The starting design is a nanobody that sits against helices and a neighbouring strand of MJ0544, an uncharacterized protein from Methanocaldococcus jannaschii.

Target: MIAIIPAFNEEKNILKVLKDLEKLRVDAVVVDDGSKDNTSKIVEEFAKKAKINVYLIRNEKNEGKAKAIEKGTKFALSLNKYKYIIYIDGDYQHKPMDIPKLLKKLEDTNADAVFGIRKYKHIPLHRQISNFFASILTSLAVLIYSKRFYFFRDVQCGFRIIKAEFLKDMKFGDGYAVEHFIALQLAKKGAKIVEEYVSVEYHDEAVSYITTKKILEVAKQVIKFIFLE

Starting nanobody: QVQLVESGGGLVQAGGSLRLSCAASGFTFSNYPMAWFRRAPGKEREFVAYISWSGGITEYTDSVKGRFTISRDHAKNTVSLQMNSLRPEDTAVYYCAKFDTSSSDAQFYWGQGTRVTVSA

The two are predicted to dock like this:
Amino acid sequence: MIAIIPAFNEEKNILKVLKDLEKLRVDAVVVDDGSKDNTSKIVEEFAKKAKINVYLIRNEKNEGKAKAIEKGTKFALSLNKYKYIIYIDGDYQHKPMDIPKLLKKLEDTNADAVFGIRKYKHIPLHRQISNFFASILTSLAVLIYSKRFYFFRDVQCGFRIIKAEFLKDMKFGDGYAVEHFIALQLAKKGAKIVEEYVSVEYHDEAVSYITTKKILEVAKQVIKFIFLE
Amino acid sequence: QVQLVESGGGLVQAGGSLRLSCAASGFTFSNYPMAWFRRAPGKEREFVAYISWSGGITEYTDSVKGRFTISRDHAKNTVSLQMNSLRPEDTAVYYCAKFDTSSSDAQFYWGQGTRVTVSA
Repeated sequence: MIAIIPAFNEEKNILKVLKDLEKLRVDAVVVDDGSKDNTSKIVEEFAKKAKINVYLIRNEKNEGKAKAIEKGTKFALSLNKYKYIIYIDGDYQHKPMDIPKLLKKLEDTNADAVFGIRKYKHIPLHRQISNFFASILTSLAVLIYSKRFYFFRDVQCGFRIIKAEFLKDMKFGDGYAVEHFIALQLAKKGAKIVEEYVSVEYHDEAVSYITTKKILEVAKQVIKFIFLE
Repeated sequence: QVQLVESGGGLVQAGGSLRLSCAASGFTFSNYPMAWFRRAPGKEREFVAYISWSGGITEYTDSVKGRFTISRDHAKNTVSLQMNSLRPEDTAVYYCAKFDTSSSDAQFYWGQGTRVTVSA
């Protein structure tokens, strides 16, 4: 297994992610998306002593999560040695120690992918509602595009385990659309997708919002992808 | 235009050493991670070694770990692979590879390769 870890200014968190992955013996591709802090330096120093394989890709400027995920995924697939790709962010809001739970769900259900779903214990109600609406629209878009019904409860959650074979020739979109693009194309390929609860920790500076403008941008990209291919 | 030119291949006896070199041009060499891949006769290309743009991270496939050393020289725009304790199973065409981290197409760019033959 190998984890794809997009990171931007995560000097406080990236080491925690990597240390947990080392305990699990999960290799890592860190995509440093133009950080201005010590993110890349911390990754390099960890890699010198690591018992796992650590790869580092660095962008000169922030190009967004979709591009970071694309680069990390294409790099990992080119090594041609990993059966499973794991997507987890470098901010430690999701914990790598939930990876065994995702893997167990994958194996118990004989699925091709497991999507993490967040428990909404500490997320404001208006954000829970907007995420639920986005998930309904995604399930509808997936039905139109793939002619298959998938019910997605939290498509915005990027913490996932996916069989590497399903990620070949994938389009990743731009910005916040990446999770939707992956879901659409897995469904088109007939992948068995199941969901599992994962922990999430928020703090005031780390709260991730999707604004109305960003929702419309995601919707625009998804509509273009479905009809213009 | 990206160019990667491998050299230093040849015939060597088992237990011997070779040093491969890759001259890079047509891009800002110091901005990109580099790798070596190999293709044995009748097999697919396989990963051998990786080096980060700074040289601070090196990674190897298990079969060469402890025997091969990847390095880079930013002054000469070269990537090297020192191959020690060579075995007959190391016989392959060795390719220098650049992973493109620019925005539009994340993919490897390949050299033409250099042939390494390890005799028993």

The binder's CDR2 follows the strand, where its Y50 and E59 hydrogen-bond to the target backbone, while its S54 and I57 reach target E44 on an adjacent helix. In CDR3, F99, A106 and F108 lie along the helix carrying target K71, K74, F75 and S78. Numbering is sequential along each chain, not by an antibody scheme. All structures and effects on binding here are a prediction model's presumably reasonable guesses, not measurements.

## A106F

What happens when alanine 106 in CDR3 becomes phenylalanine? Predicted affinity is lower. The ring keeps alanine's contacts with target K71 and K74 and adds E70, but binder F99 loses target K74 and binder F108 loses target F75. The added bulk may disturb its neighbours.

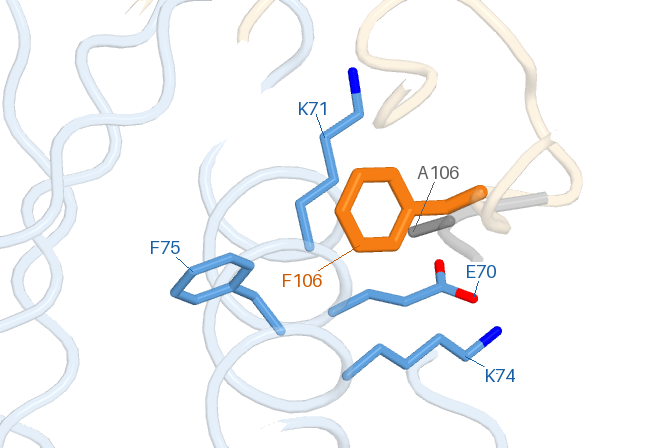
A106F beside target E70, K71, K74 and F75, with the old side chain gray, the new one orange and target residues blue. Dashes in these pictures mark polar contacts in a single prediction; some don't hold up in repeat predictions, and the text doesn't count them.

## F108Q

How does glutamine fare in place of F108 in CDR3? It is predicted to weaken binding. Phenylalanine rests against target F75 and S78, whereas glutamine only hydrogen-bonds to S78, apparently a poor exchange for the aromatic contact.

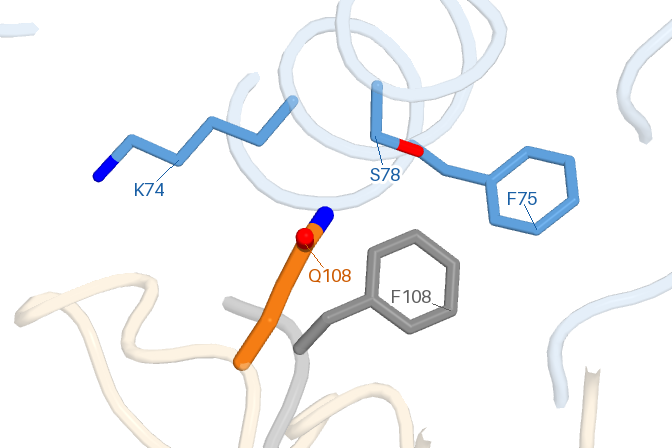
F108Q with target K74, F75 and S78.

## A106Y

What does tyrosine do at binder position 106? This substitution is predicted to be neutral. Like phenylalanine, it adds target E70 and costs binder F99 its contact with target K74, so reaching more of this helix is not enough in itself.

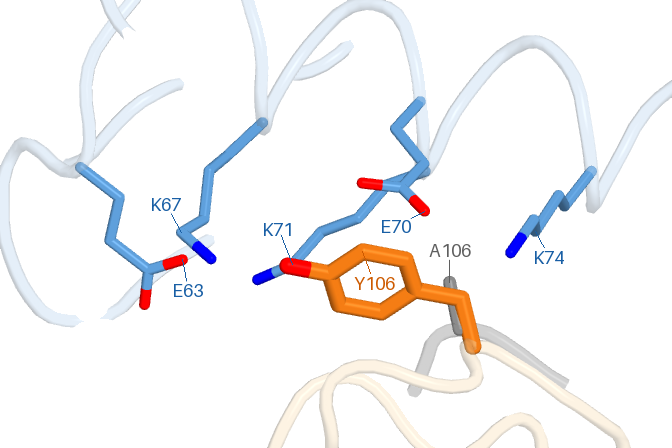
A106Y near target K67, E70, K71 and K74.

## T101I

What follows when T101 in CDR3 becomes isoleucine? Predicted affinity is slightly lower. A backbone hydrogen bond to target K71 gives way to nonpolar contact with target I57 and K71, which seems not quite to compensate.

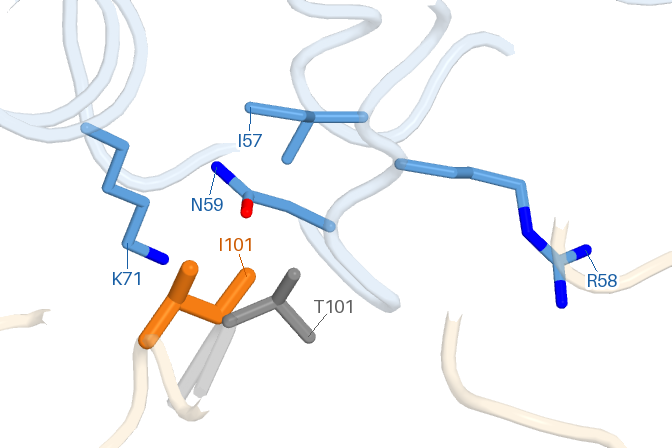
T101I with target I57, R58, N59 and K71.

## I57L

Does it matter if the binder's I57, in CDR2, becomes leucine? The substitution is predicted to be deleterious. Isoleucine touches target E44, A47 and L56, bridging helix and strand, while leucine touches A47 and Y55. As the side chains are isomers, the branching probably determines the fit.

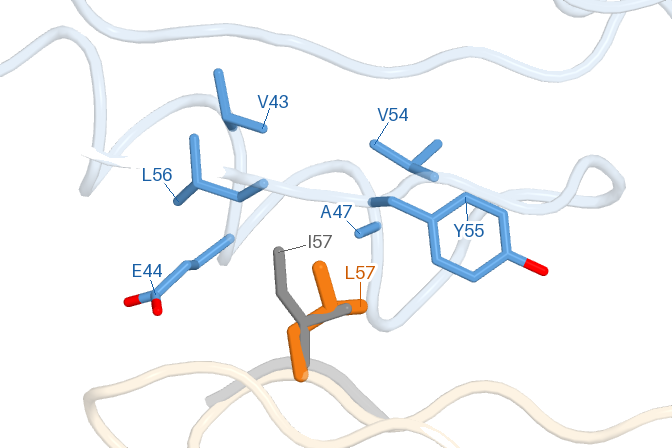
Binder I57L among target E44, A47, Y55 and L56.

## S54H

How does histidine compare with S54 in CDR2? It is predicted to weaken binding. Both hydrogen-bond to target E44, and histidine also leans against it, so the local contacts do not explain the loss.

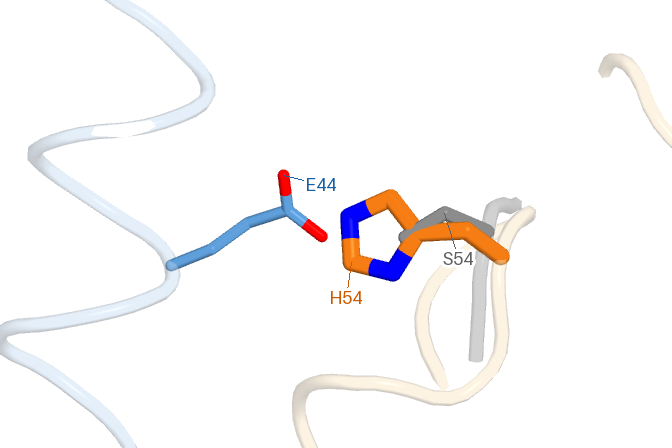
S54H beside target E44.

## Y50V

What if Y50 in CDR2 becomes valine? Predicted affinity is far lower. Tyrosine lies against target Y55 and F75 and hydrogen-bonds to the backbone of L56, whereas the mutant cannot be placed reliably on the target. Valine has no hydroxyl and presumably lacks the reach.

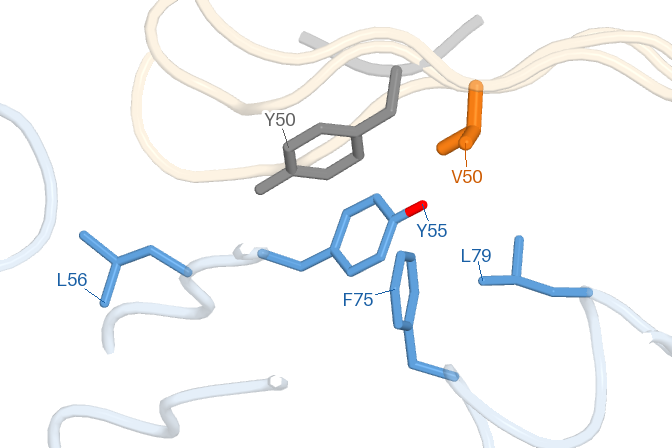
Y50V with target Y55, L56, F75 and L79.

## Y50E

And glutamate at binder position 50? It is predicted to be strongly deleterious, with no dependable binding mode. Glutamate lacks the ring and would bring a charge to a largely nonpolar patch. Both mutants at this position suggest a need for tyrosine's ring, its hydroxyl or both.

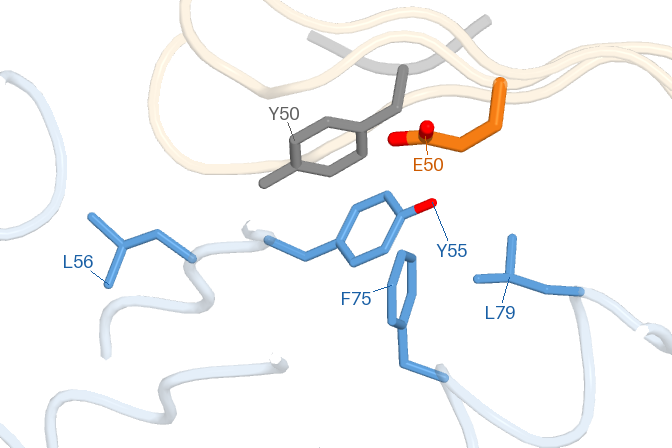
Y50E with target Y55, L56, F75 and L79.

## A106W

What does tryptophan do in place of binder A106? Predicted affinity is lower. It extends alanine's contacts to target K67 and E70 and hydrogen-bonds to E70, while binder F99 again loses target K74. None of the aromatics tried here helps, though the contacts leave unclear why only tyrosine is tolerated.

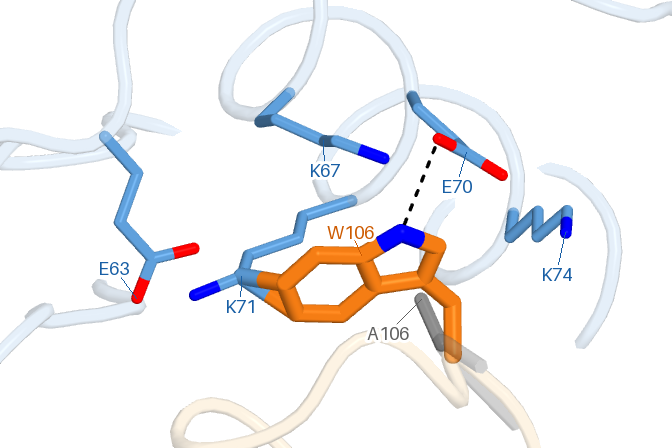
A106W near target K67, E70, K71 and K74.

## F99Y

What comes of changing F99 in CDR3 to tyrosine? It is predicted to strengthen binding, and this mutant replaces the starting design as the running best. The ring still meets target I57, K74 and F75, and the residue now hydrogen-bonds to the backbone of target K71 and F75. The hydroxyl probably anchors a ring that already fits.

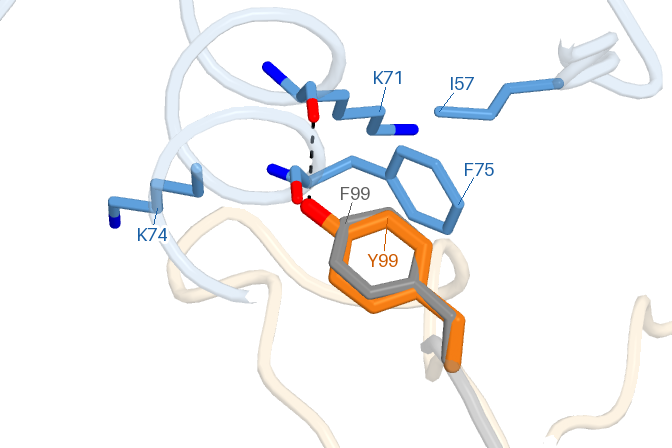
F99Y among target I57, K71, K74 and F75.

## F108T

With Y99 in place, how does threonine serve instead of binder F108? Predicted affinity is far lower, and no trustworthy complex emerges. Threonine is probably too small to cover target F75 and S78 as phenylalanine does. As with glutamine, removing the ring appears costly.

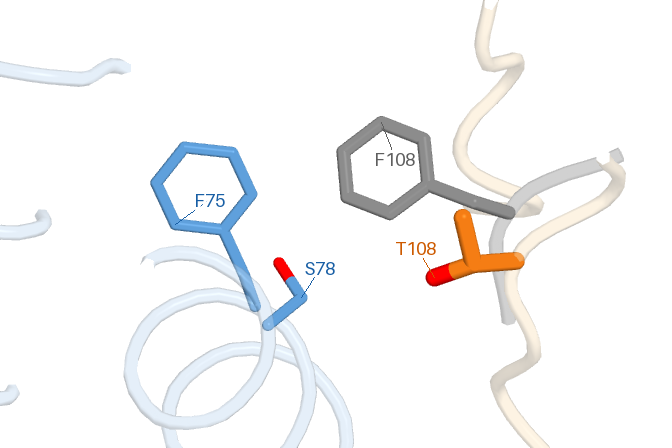
F108T beside target F75 and S78.

## P33A

What happens when P33 in CDR1 becomes alanine? The substitution is predicted to be neutral and is not kept. Neither residue touches the target consistently, and the contacts gained and lost elsewhere seem to balance.

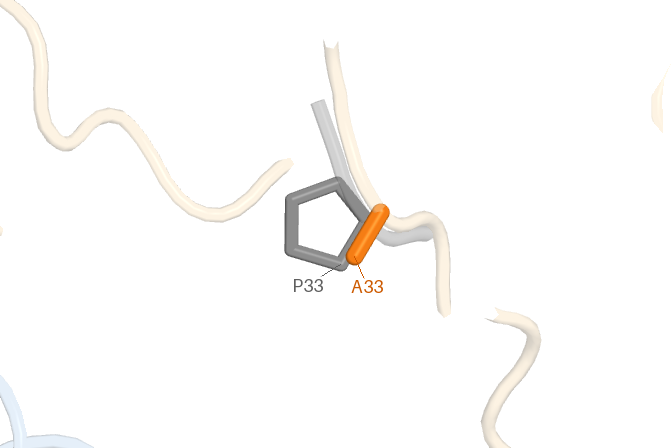
P33A, with no target residue near enough to draw.

## A106P

How does proline fare at binder position 106? It is predicted to be strongly beneficial, and joins F99Y in the running best. Alanine in this background touches only target K71, while proline fits against E70, K71 and K74. The aromatics reach those residues too, without benefit, so proline's advantage may lie in its compact shape or in stiffening CDR3.

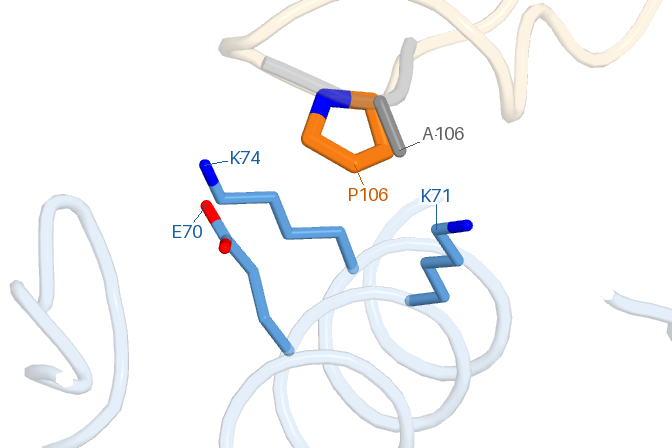
A106P against target E70, K71 and K74.

## S104P

What about proline in place of S104, in the same loop? Predicted affinity is about unchanged, and serine stays. Serine only grazes target E70, and proline only grazes K67 and E70, so this side chain probably contributes little.

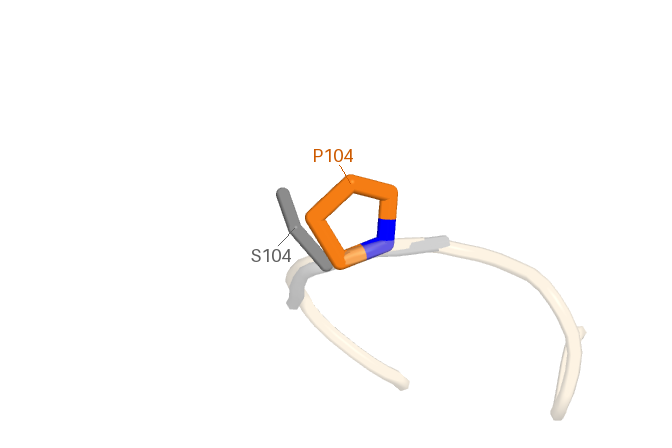
S104P, with no target residue close enough to show.

## Y99V

What if binder Y99 becomes valine? This is predicted to weaken binding greatly, and the mutant's placement on the target is uncertain. Tyrosine contacts target I57 and F75 and hydrogen-bonds to the helix backbone. Valine presumably cannot fill the space between strand and helix that either aromatic residue occupies.

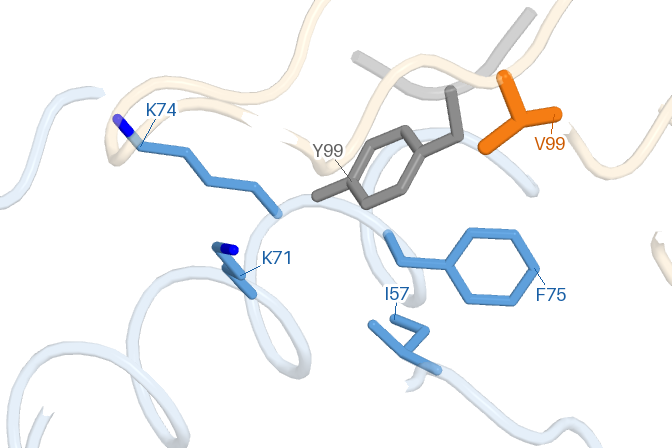
Y99V among target I57, K71, K74 and F75.

## S30W

How does tryptophan compare with S30 in CDR1? It is predicted to be neutral and is not carried forward. Serine just brushes target R58, and tryptophan finds no lasting contact, suggesting a position at the margin of the interface.

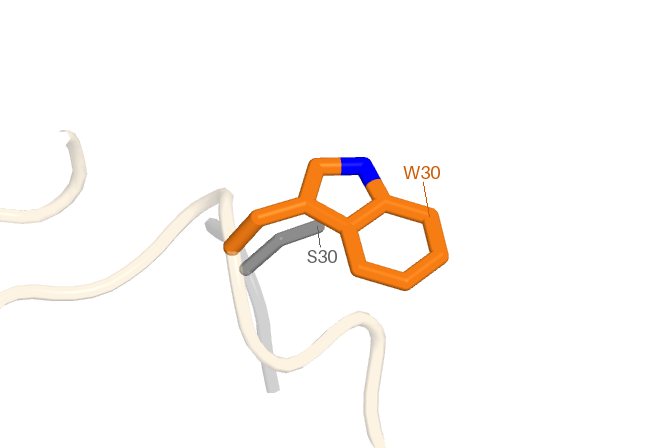
S30W, with no target residue within drawing range.

## W53S

What follows when W53 in CDR2 becomes serine? Predicted affinity is slightly higher, making this mutant the running best. Tryptophan lies against target S40, L56, I57 and R58, while serine hardly reaches R58. The contacts do not explain the gain, but the large ring appears dispensable.

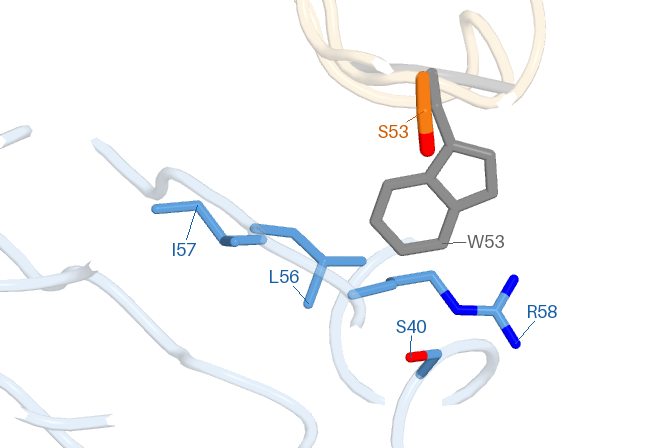
W53S with target S40, L56, I57 and R58.

## The resulting design

The best design overall carries F99Y, A106P and W53S. Its predicted affinity is far higher than that of the start, and its interface is modelled with confidence.

Final nanobody: QVQLVESGGGLVQAGGSLRLSCAASGFTFSNYPMAWFRRAPGKEREFVAYISSSGGITEYTDSVKGRFTISRDHAKNTVSLQMNSLRPEDTAVYYCAKYDTSSSDPQFYWGQGTRVTVSA

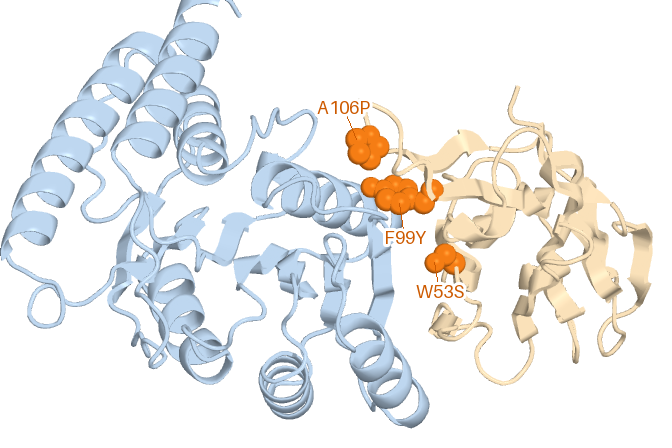
The final complex, with the target pale blue, the binder pale orange and the side chains that differ from the start as orange spheres.

## What this target wants from a binder

The predictions favor an aromatic cluster around target F75, formed by binder positions 50, 99 and 108. Tyrosine suits 50 and 99, where it combines ring contacts with hydrogen bonding to the target backbone, and phenylalanine suits 108. At binder position 106 they favor proline, set against target E70, K71 and K74.

In CDR2, they prefer isoleucine to leucine at 57, serine to histidine at 54 and, slightly, serine to tryptophan at 53. Binder N31, F47 and E59 also meet the target in both the starting and final designs, but their importance is untested. The substitutions tried at binder positions 30, 33 and 104 make little difference.

Above all, the predictions argue against replacing the rings at binder positions 50, 99 and 108 with small or polar nonaromatic side chains. They also discourage aromatic bulk at 106 and, mildly, isoleucine at 101, where extra contact with the target brings no gain in predicted affinity.